# A helical minibinder for an archaeal cupin domain protein

The target is a cupin domain protein from Archaea. The site is a patch of its surface loops, mixing charged side chains with prolines and exposed backbone.

Target sequence: MKGYSIDLENETKKNTDFRRVLYTGKNSQLVLMCLRPGEEIGMETHPDRDQFFRFDAGEGKVIIDGIGHPVKDGHGVIVPAGAKHNVVNTSKTADLKLYTIYSPPEHQDKVVRHTKKEAEAMPEEYDGKPTE

Starting minibinder, 94 residues: GEEELRRRQEKIAKRRLKGYRKLVPQLQKEIKEMLKLSGGEKKAIARELYAQAVAYFKDVDKLLKKVKDPAARKLAMALKQALKKLIQELDALQ

At the start, binder helix 1 runs along two target loops: L5, R8, Q9 and I12 meet the stretch from Y126 to K129, while R15, R16, Y20 and L23 meet the stretch from T45 to R49. Binder E30 and Q52 reach target K84, and K62 and K66 on binder helix 2 pair with target E125.

Every structure and outcome here is a computed prediction, with nothing measured in the lab. Each mutant is made from the best design so far and compared with it, and all mutations are in the binder.

## Helix 1 and the loops around target P47 and E125

The R16K/Y20W/Y56W/K62R mutant is predicted to bind more strongly than the starting design. Binder R16 formed salt bridges with target D48 and E106; K16 stays against P47 and D48 but pairs with E125 instead. W20 covers target T45 as well as P47, and W56 rests against T45, which the tyrosine only grazed. R62 keeps the salt bridge to target E125. Elsewhere, binder Q9 settles against target D127 and binder L23 leaves T45. The larger indole rings may cover this loop better, though no mutation is isolated. All four are carried forward.

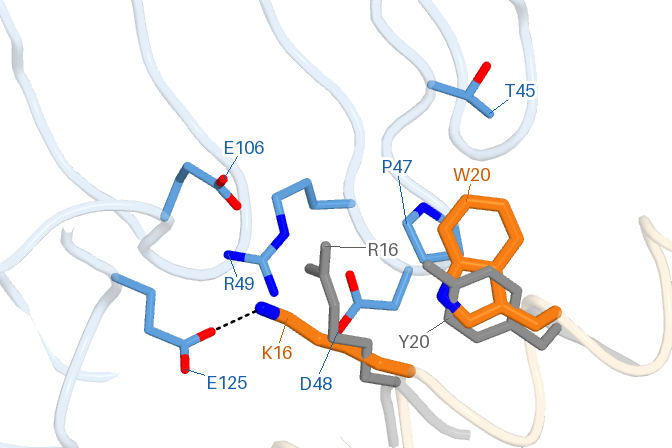
R16K and Y20W near target T45, P47, D48 and E125, with old side chains in gray, new ones in orange and target residues in blue. Here and below, any dashes link polar atoms that lie close in one sampled model; some don't hold up in repeat predictions, and the text doesn't count them.

I12S/W20Y/W56Y is likely a major setback. It removes the hydrophobic side chain lying against target Y126 and shrinks both rings near target T45, and the binder can no longer be placed reliably. The starting design docked with both tyrosines, which casts suspicion on I12S without proving it responsible.

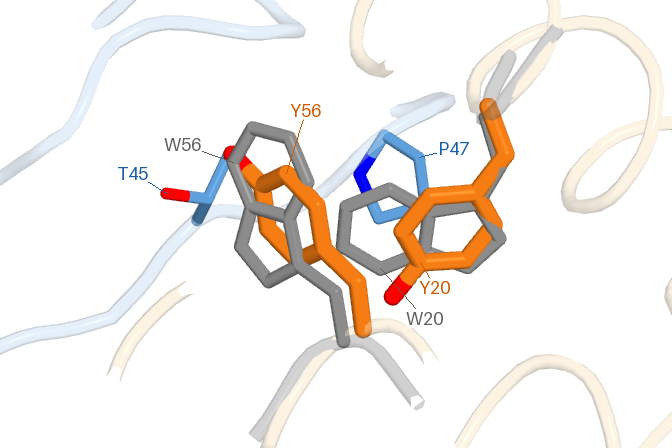
W20Y and W56Y beside target T45 and P47.

Per the model, L5A/E30K/K66Y probably impairs recognition of the target. A5 loses the leucine's contact with target G128 and K129, and Y66 only brushes target E125, where lysine made a salt bridge. Position 30 trades a glancing contact with target K84 for one with D65. Binder Q9 also loses its hydrogen bond to the target D127 backbone, while R15 and Q52 lose packing with target P104 and K84, respectively. Any of these losses could contribute.

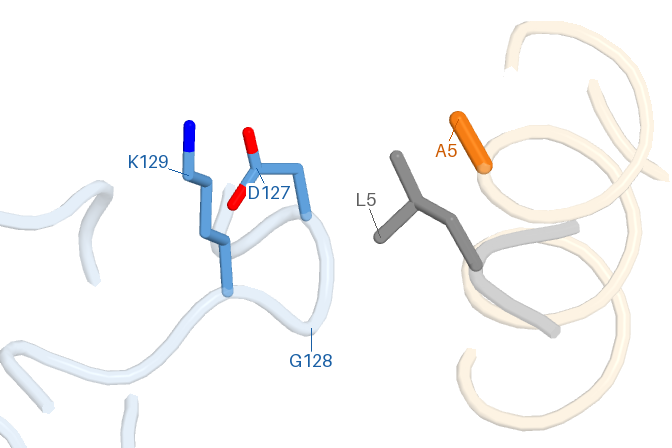
L5A beside target D127, G128 and K129.

For R15H/W56Y/R62F, predicted affinity falls steeply from the best design so far. Binder R15 and R62 formed salt bridges with target D48 and E125, and W56 lay against T45. The mutant has no dependable binding geometry, plausibly because neither a mostly neutral histidine nor a phenylalanine replaces the charge facing those acids.

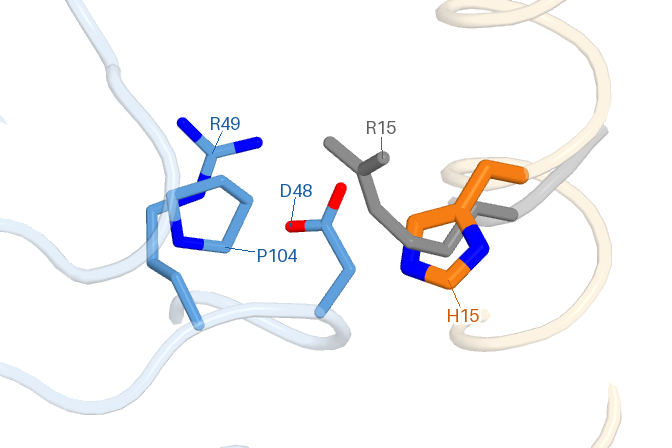
R15H with target D48, R49 and P104.

The Q9N/K16R/W20L/E48Q mutant, set against the best design so far, is predicted to be a far weaker binder. Its placement is uncertain, so only the old contacts offer clues. Asparagine may be too short for Q9's hydrogen bond to the target D127 backbone, and leucine offers target T45 and P47 less surface than tryptophan. K16R restores the starting residue, and binder E48 had only skimmed target K84.

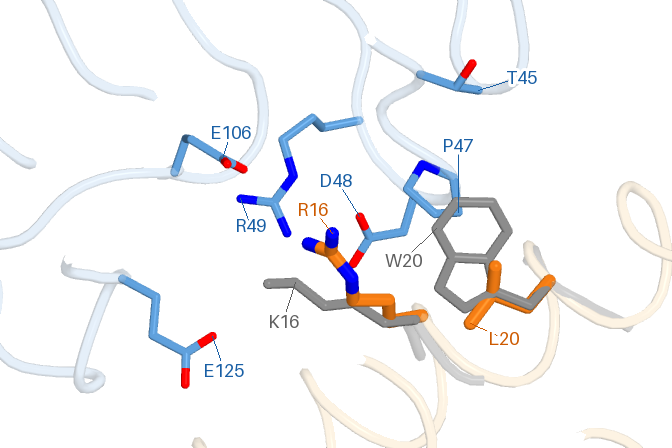
K16R and W20L near target T45, P47, D48 and E125.

I12L/L23Q/E30R is likely a large step backward. The binder docks differently: L12 has left target Y126 and merely grazes E106 and E125, and R30 finds no lasting partner. Binder L23 lay against target P47 and G82, whereas Q23 keeps only P47 and hydrogen bonds to its backbone. The original fit may depend on the shape and nonpolar character of binder residues 12 and 23.

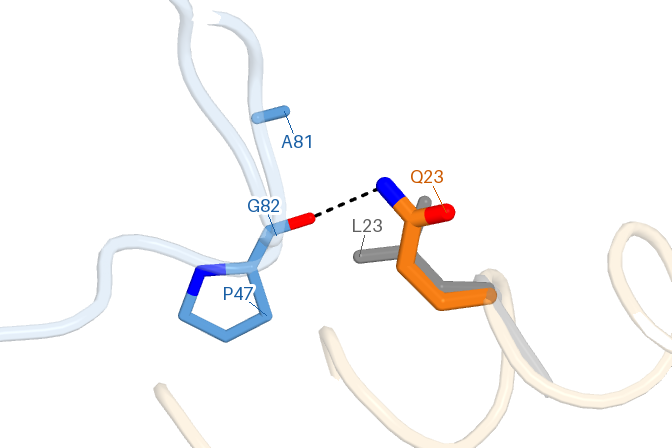
L23Q near target P47, A81 and G82, with the old binder laid onto the new pose.

## Helix 3, then the face toward target D48

According to the model, D91K probably leaves recognition of the target intact. Neither residue at this helix 3 position makes steady contact with the target, which may be why reversing the charge is tolerated. The mutation is not kept.

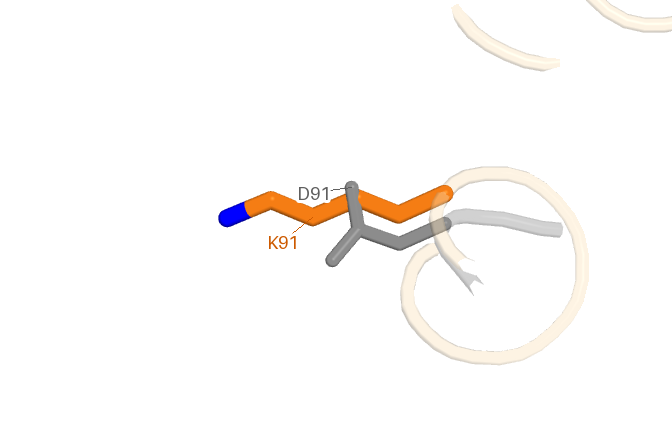
D91K, with no target residue near enough to draw.

Expected affinity for L5W/R15W/E30Q/K66P is sharply lower. No reliable complex emerges. The mutations remove the charges that paired with target D48 and E125, put a bulky ring where leucine met target G128 and K129, and neutralize a residue at the edge of target K84. Proline may also distort binder helix 2, since it lacks a backbone hydrogen bond donor.

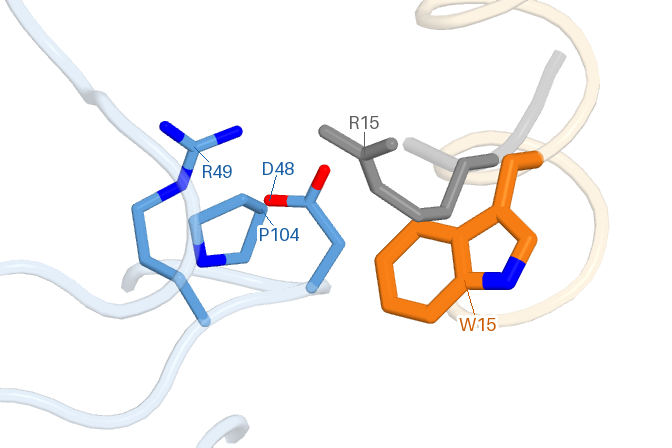
R15W near target D48, R49 and P104, with the mutant laid onto the earlier design's pose.

Compared with the best design so far, R8T/R15Y/L23F/K66Y is modelled as a much weaker binder. It cannot be positioned with confidence. Threonine is probably too short to replace R8's hydrogen bond to the target G128 backbone, and the tyrosines cannot form salt bridges with target D48 and E125. Phenylalanine might also crowd target P47 and G82, where L23 fitted.

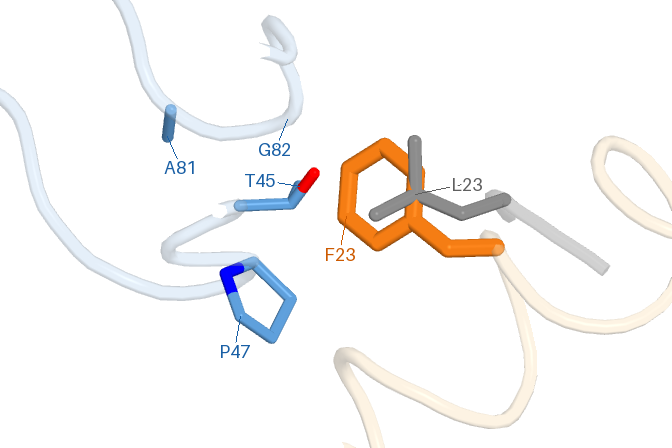
L23F beside target T45, P47, A81 and G82.

L5Y/K16R/W20M/R62E is likely a severe setback. The model settles on no clear arrangement. E62 puts an acid where arginine paired with target E125, and M20 removes the flat ring over target T45 and P47. Both are plausible causes, though the changes at binder L5, beside target G128, and K16, another partner of E125, may also matter.

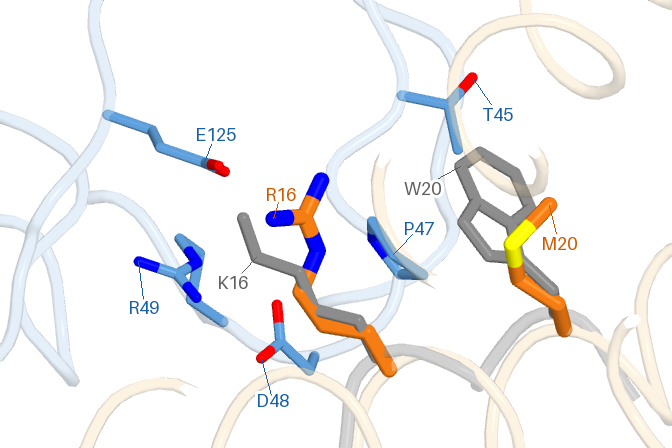
K16R and W20M near target T45, P47, D48 and E125, with the mutant laid onto the earlier design's pose.

## The end of helix 1 and helix 2 toward target K84

Per the model, V54K probably does not alter recognition. Neither valine nor lysine at this helix 2 position engages the target. Binder R62 gains some packing against target E125, without evident benefit, and V54 stays.

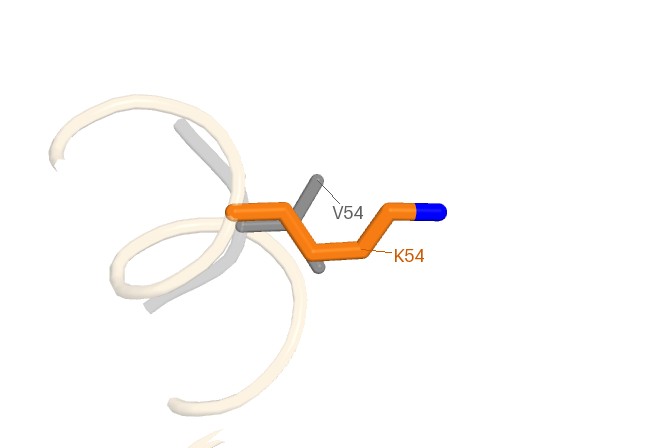
V54K, with no target residue within drawing range.

Predicted affinity for L35K shows no real departure from the best design so far. This position late in helix 1 has no lasting target contact before or after, so the added charge appears to have nothing there to pair with. L35 stays.

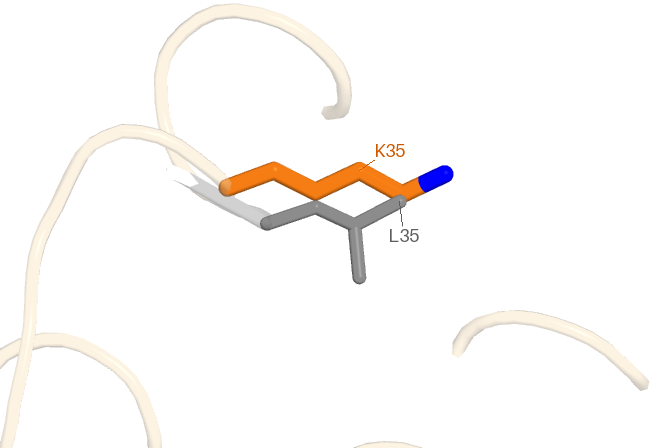
L35K, with no target residue close enough to show.

The Q52V mutant, set against the best design so far, is predicted to be a stronger binder. On helix 2, Q52 lay against target K84, and V52 touches both K84 and M43. A small nonpolar side chain plausibly suits the methionine and the hydrocarbon stem of the lysine better than an amide does. Binder W56 also gains a hydrogen bond to target T45, while R15 loses contact with target P104. Q52V is carried forward.

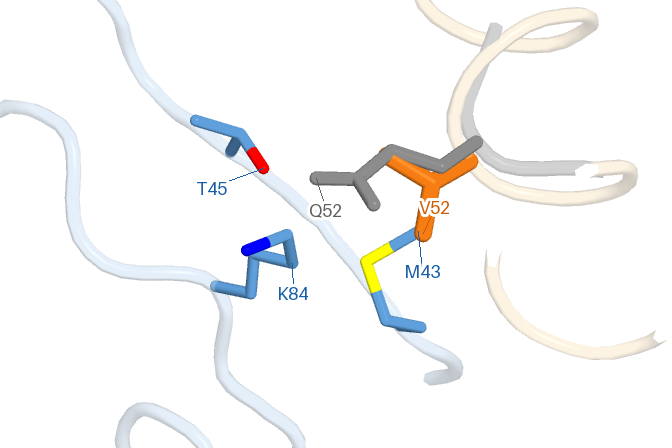
Q52V with target M43, T45 and K84.

I31V is likely a wash. It trims one carbon from a helix 1 residue that has no steady target contact in either form, and it is not kept.

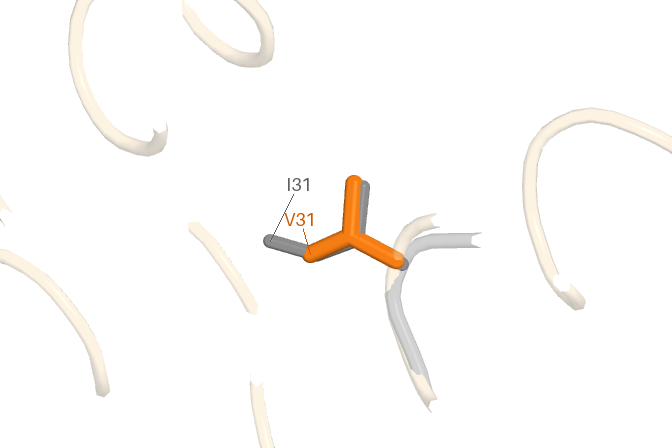
I31V, with no target residue near enough to draw.

## The wider binder surface and the face toward target E125

In the model, E3A probably leaves recognition unchanged. It removes a negative charge near the start of helix 1, where neither side chain holds on to the target. The best design so far stays as it is.

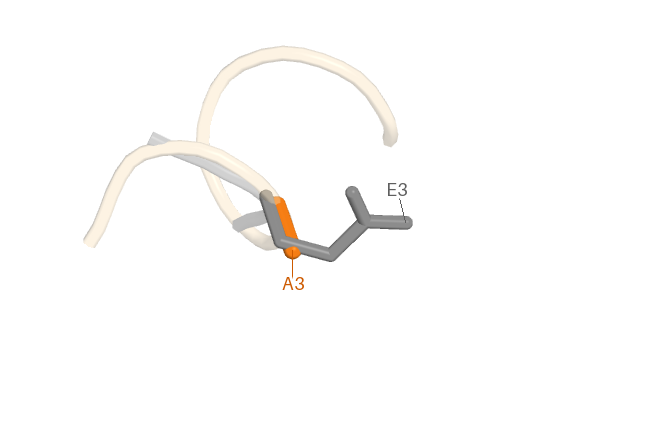
E3A, with no target residue within drawing range.

Computed affinity for Q28E/R47K/M77K is about level with the best design so far. The mutations fall on binder helices 1, 2 and 3, respectively, and none makes or breaks a lasting target contact. They are not kept.

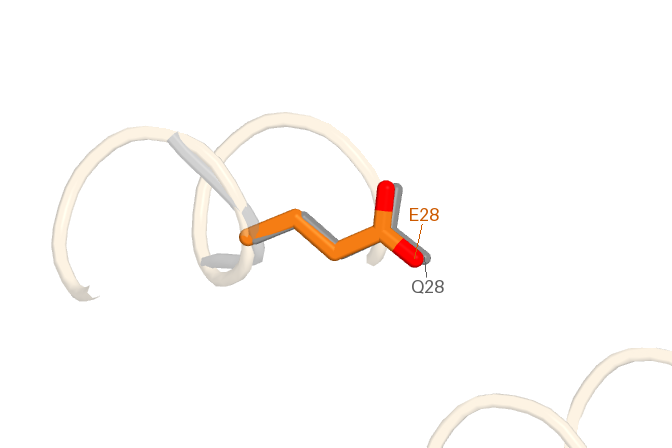
Q28E, with no target residue close enough to show.

The E3A/D59S/L63S mutant is predicted to bind more strongly than the best design so far. None of these residues steadily touches the target before or after, so the contacts do not explain the gain. E3A alone made no difference, which points toward the helix 2 serines or the combination. Binder D59 sat near target E125 in the starting design, so reduced repulsion is possible but unproven. All three mutations are carried forward.

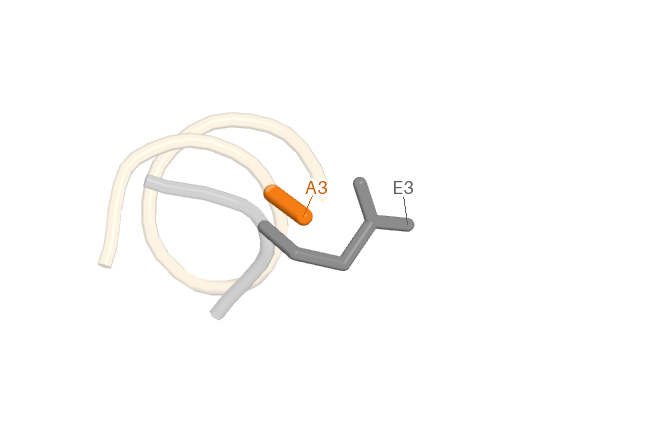
E3A, with no target residue near enough to appear.

R62E is likely a setback. Binder R62 formed a salt bridge with target E125, and E62 instead places a negative charge beside it. As a single mutation, this is the most direct evidence that charge complementarity matters here.

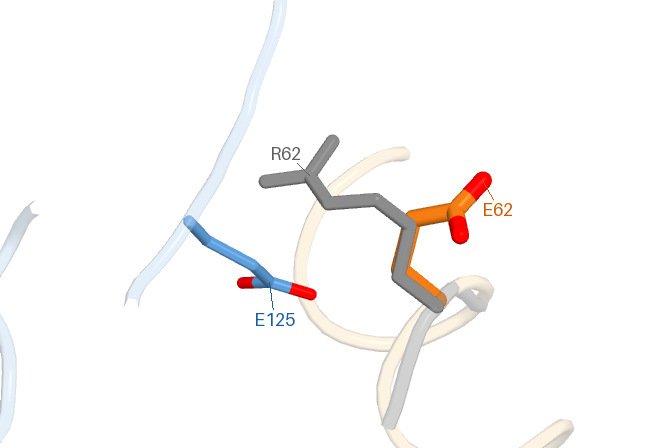
R62E beside target E125.

Per the model, L5D/R15Y/K16Y probably impairs recognition severely. No trustworthy pose remains. The tyrosines remove the charges that paired with target D48 and E125, and aspartate replaces the leucine against target G128 and K129. Making helix 1 more negative probably suits these acidic loops poorly, though the effects cannot be separated.

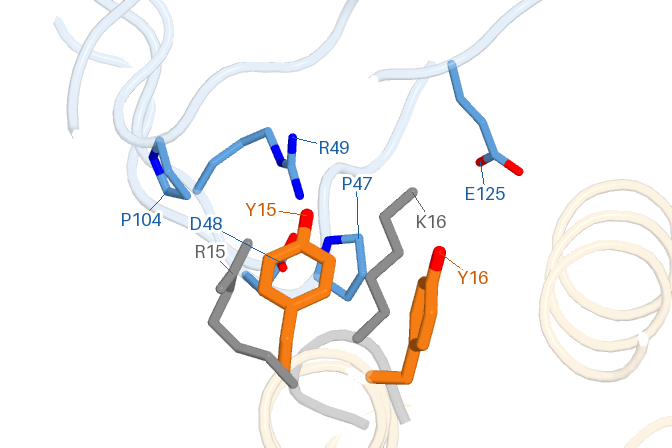
K16Y and R15Y near target P47, D48, P104 and E125, with the mutant laid onto the earlier design's pose.

## The whole interface

The best design overall carries E3A/R16K/Y20W/Q52V/Y56W/D59S/K62R/L63S. It is predicted to bind far better than the start, with a confidently modelled interface.

Final sequence: GEAELRRRQEKIAKRKLKGWRKLVPQLQKEIKEMLKLSGGEKKAIARELYAVAVAWFKSVDRSLKKVKDPAARKLAMALKQALKKLIQELDALQ

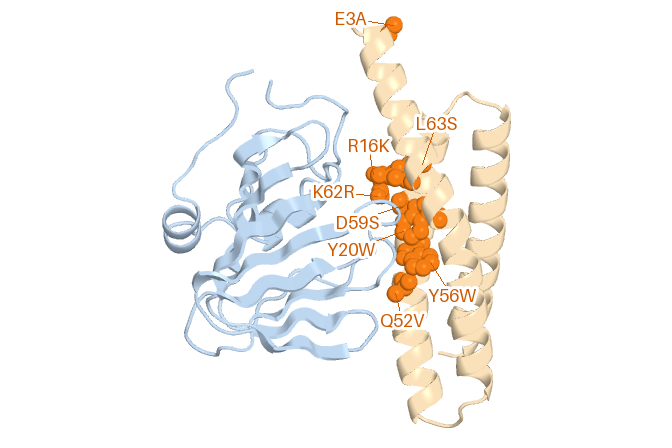
The final complex, with the target in pale blue, the binder in pale orange and side chains that differ from the start as orange spheres.

The predictions favor positive side chains facing the target's acids: binder R15 at target D48, and K16, R62 and K66 around target E125. They favor broad rings at binder 20 and 56 over the target's T45 and P47, with L23 against P47 and G82. At target K84, they favor a small hydrophobic residue at binder 52, with E30 supplying a salt bridge. Along target Y126 to K129, binder L5 and I12 provide aliphatic packing while the long polar R8 and Q9 hydrogen bond to the backbone.

Among these positions, only 52 and 62 are tested singly, so the other preferences are inferred from combined mutations. The predictions argue against an acid at binder 62 and, less directly, against aromatic replacements for the basic residues, smaller side chains at 20, polar ones at 12 or 23, and proline at 66. Changes outside the contact surface are mostly neutral, although the combination containing S59 and S63 is favored.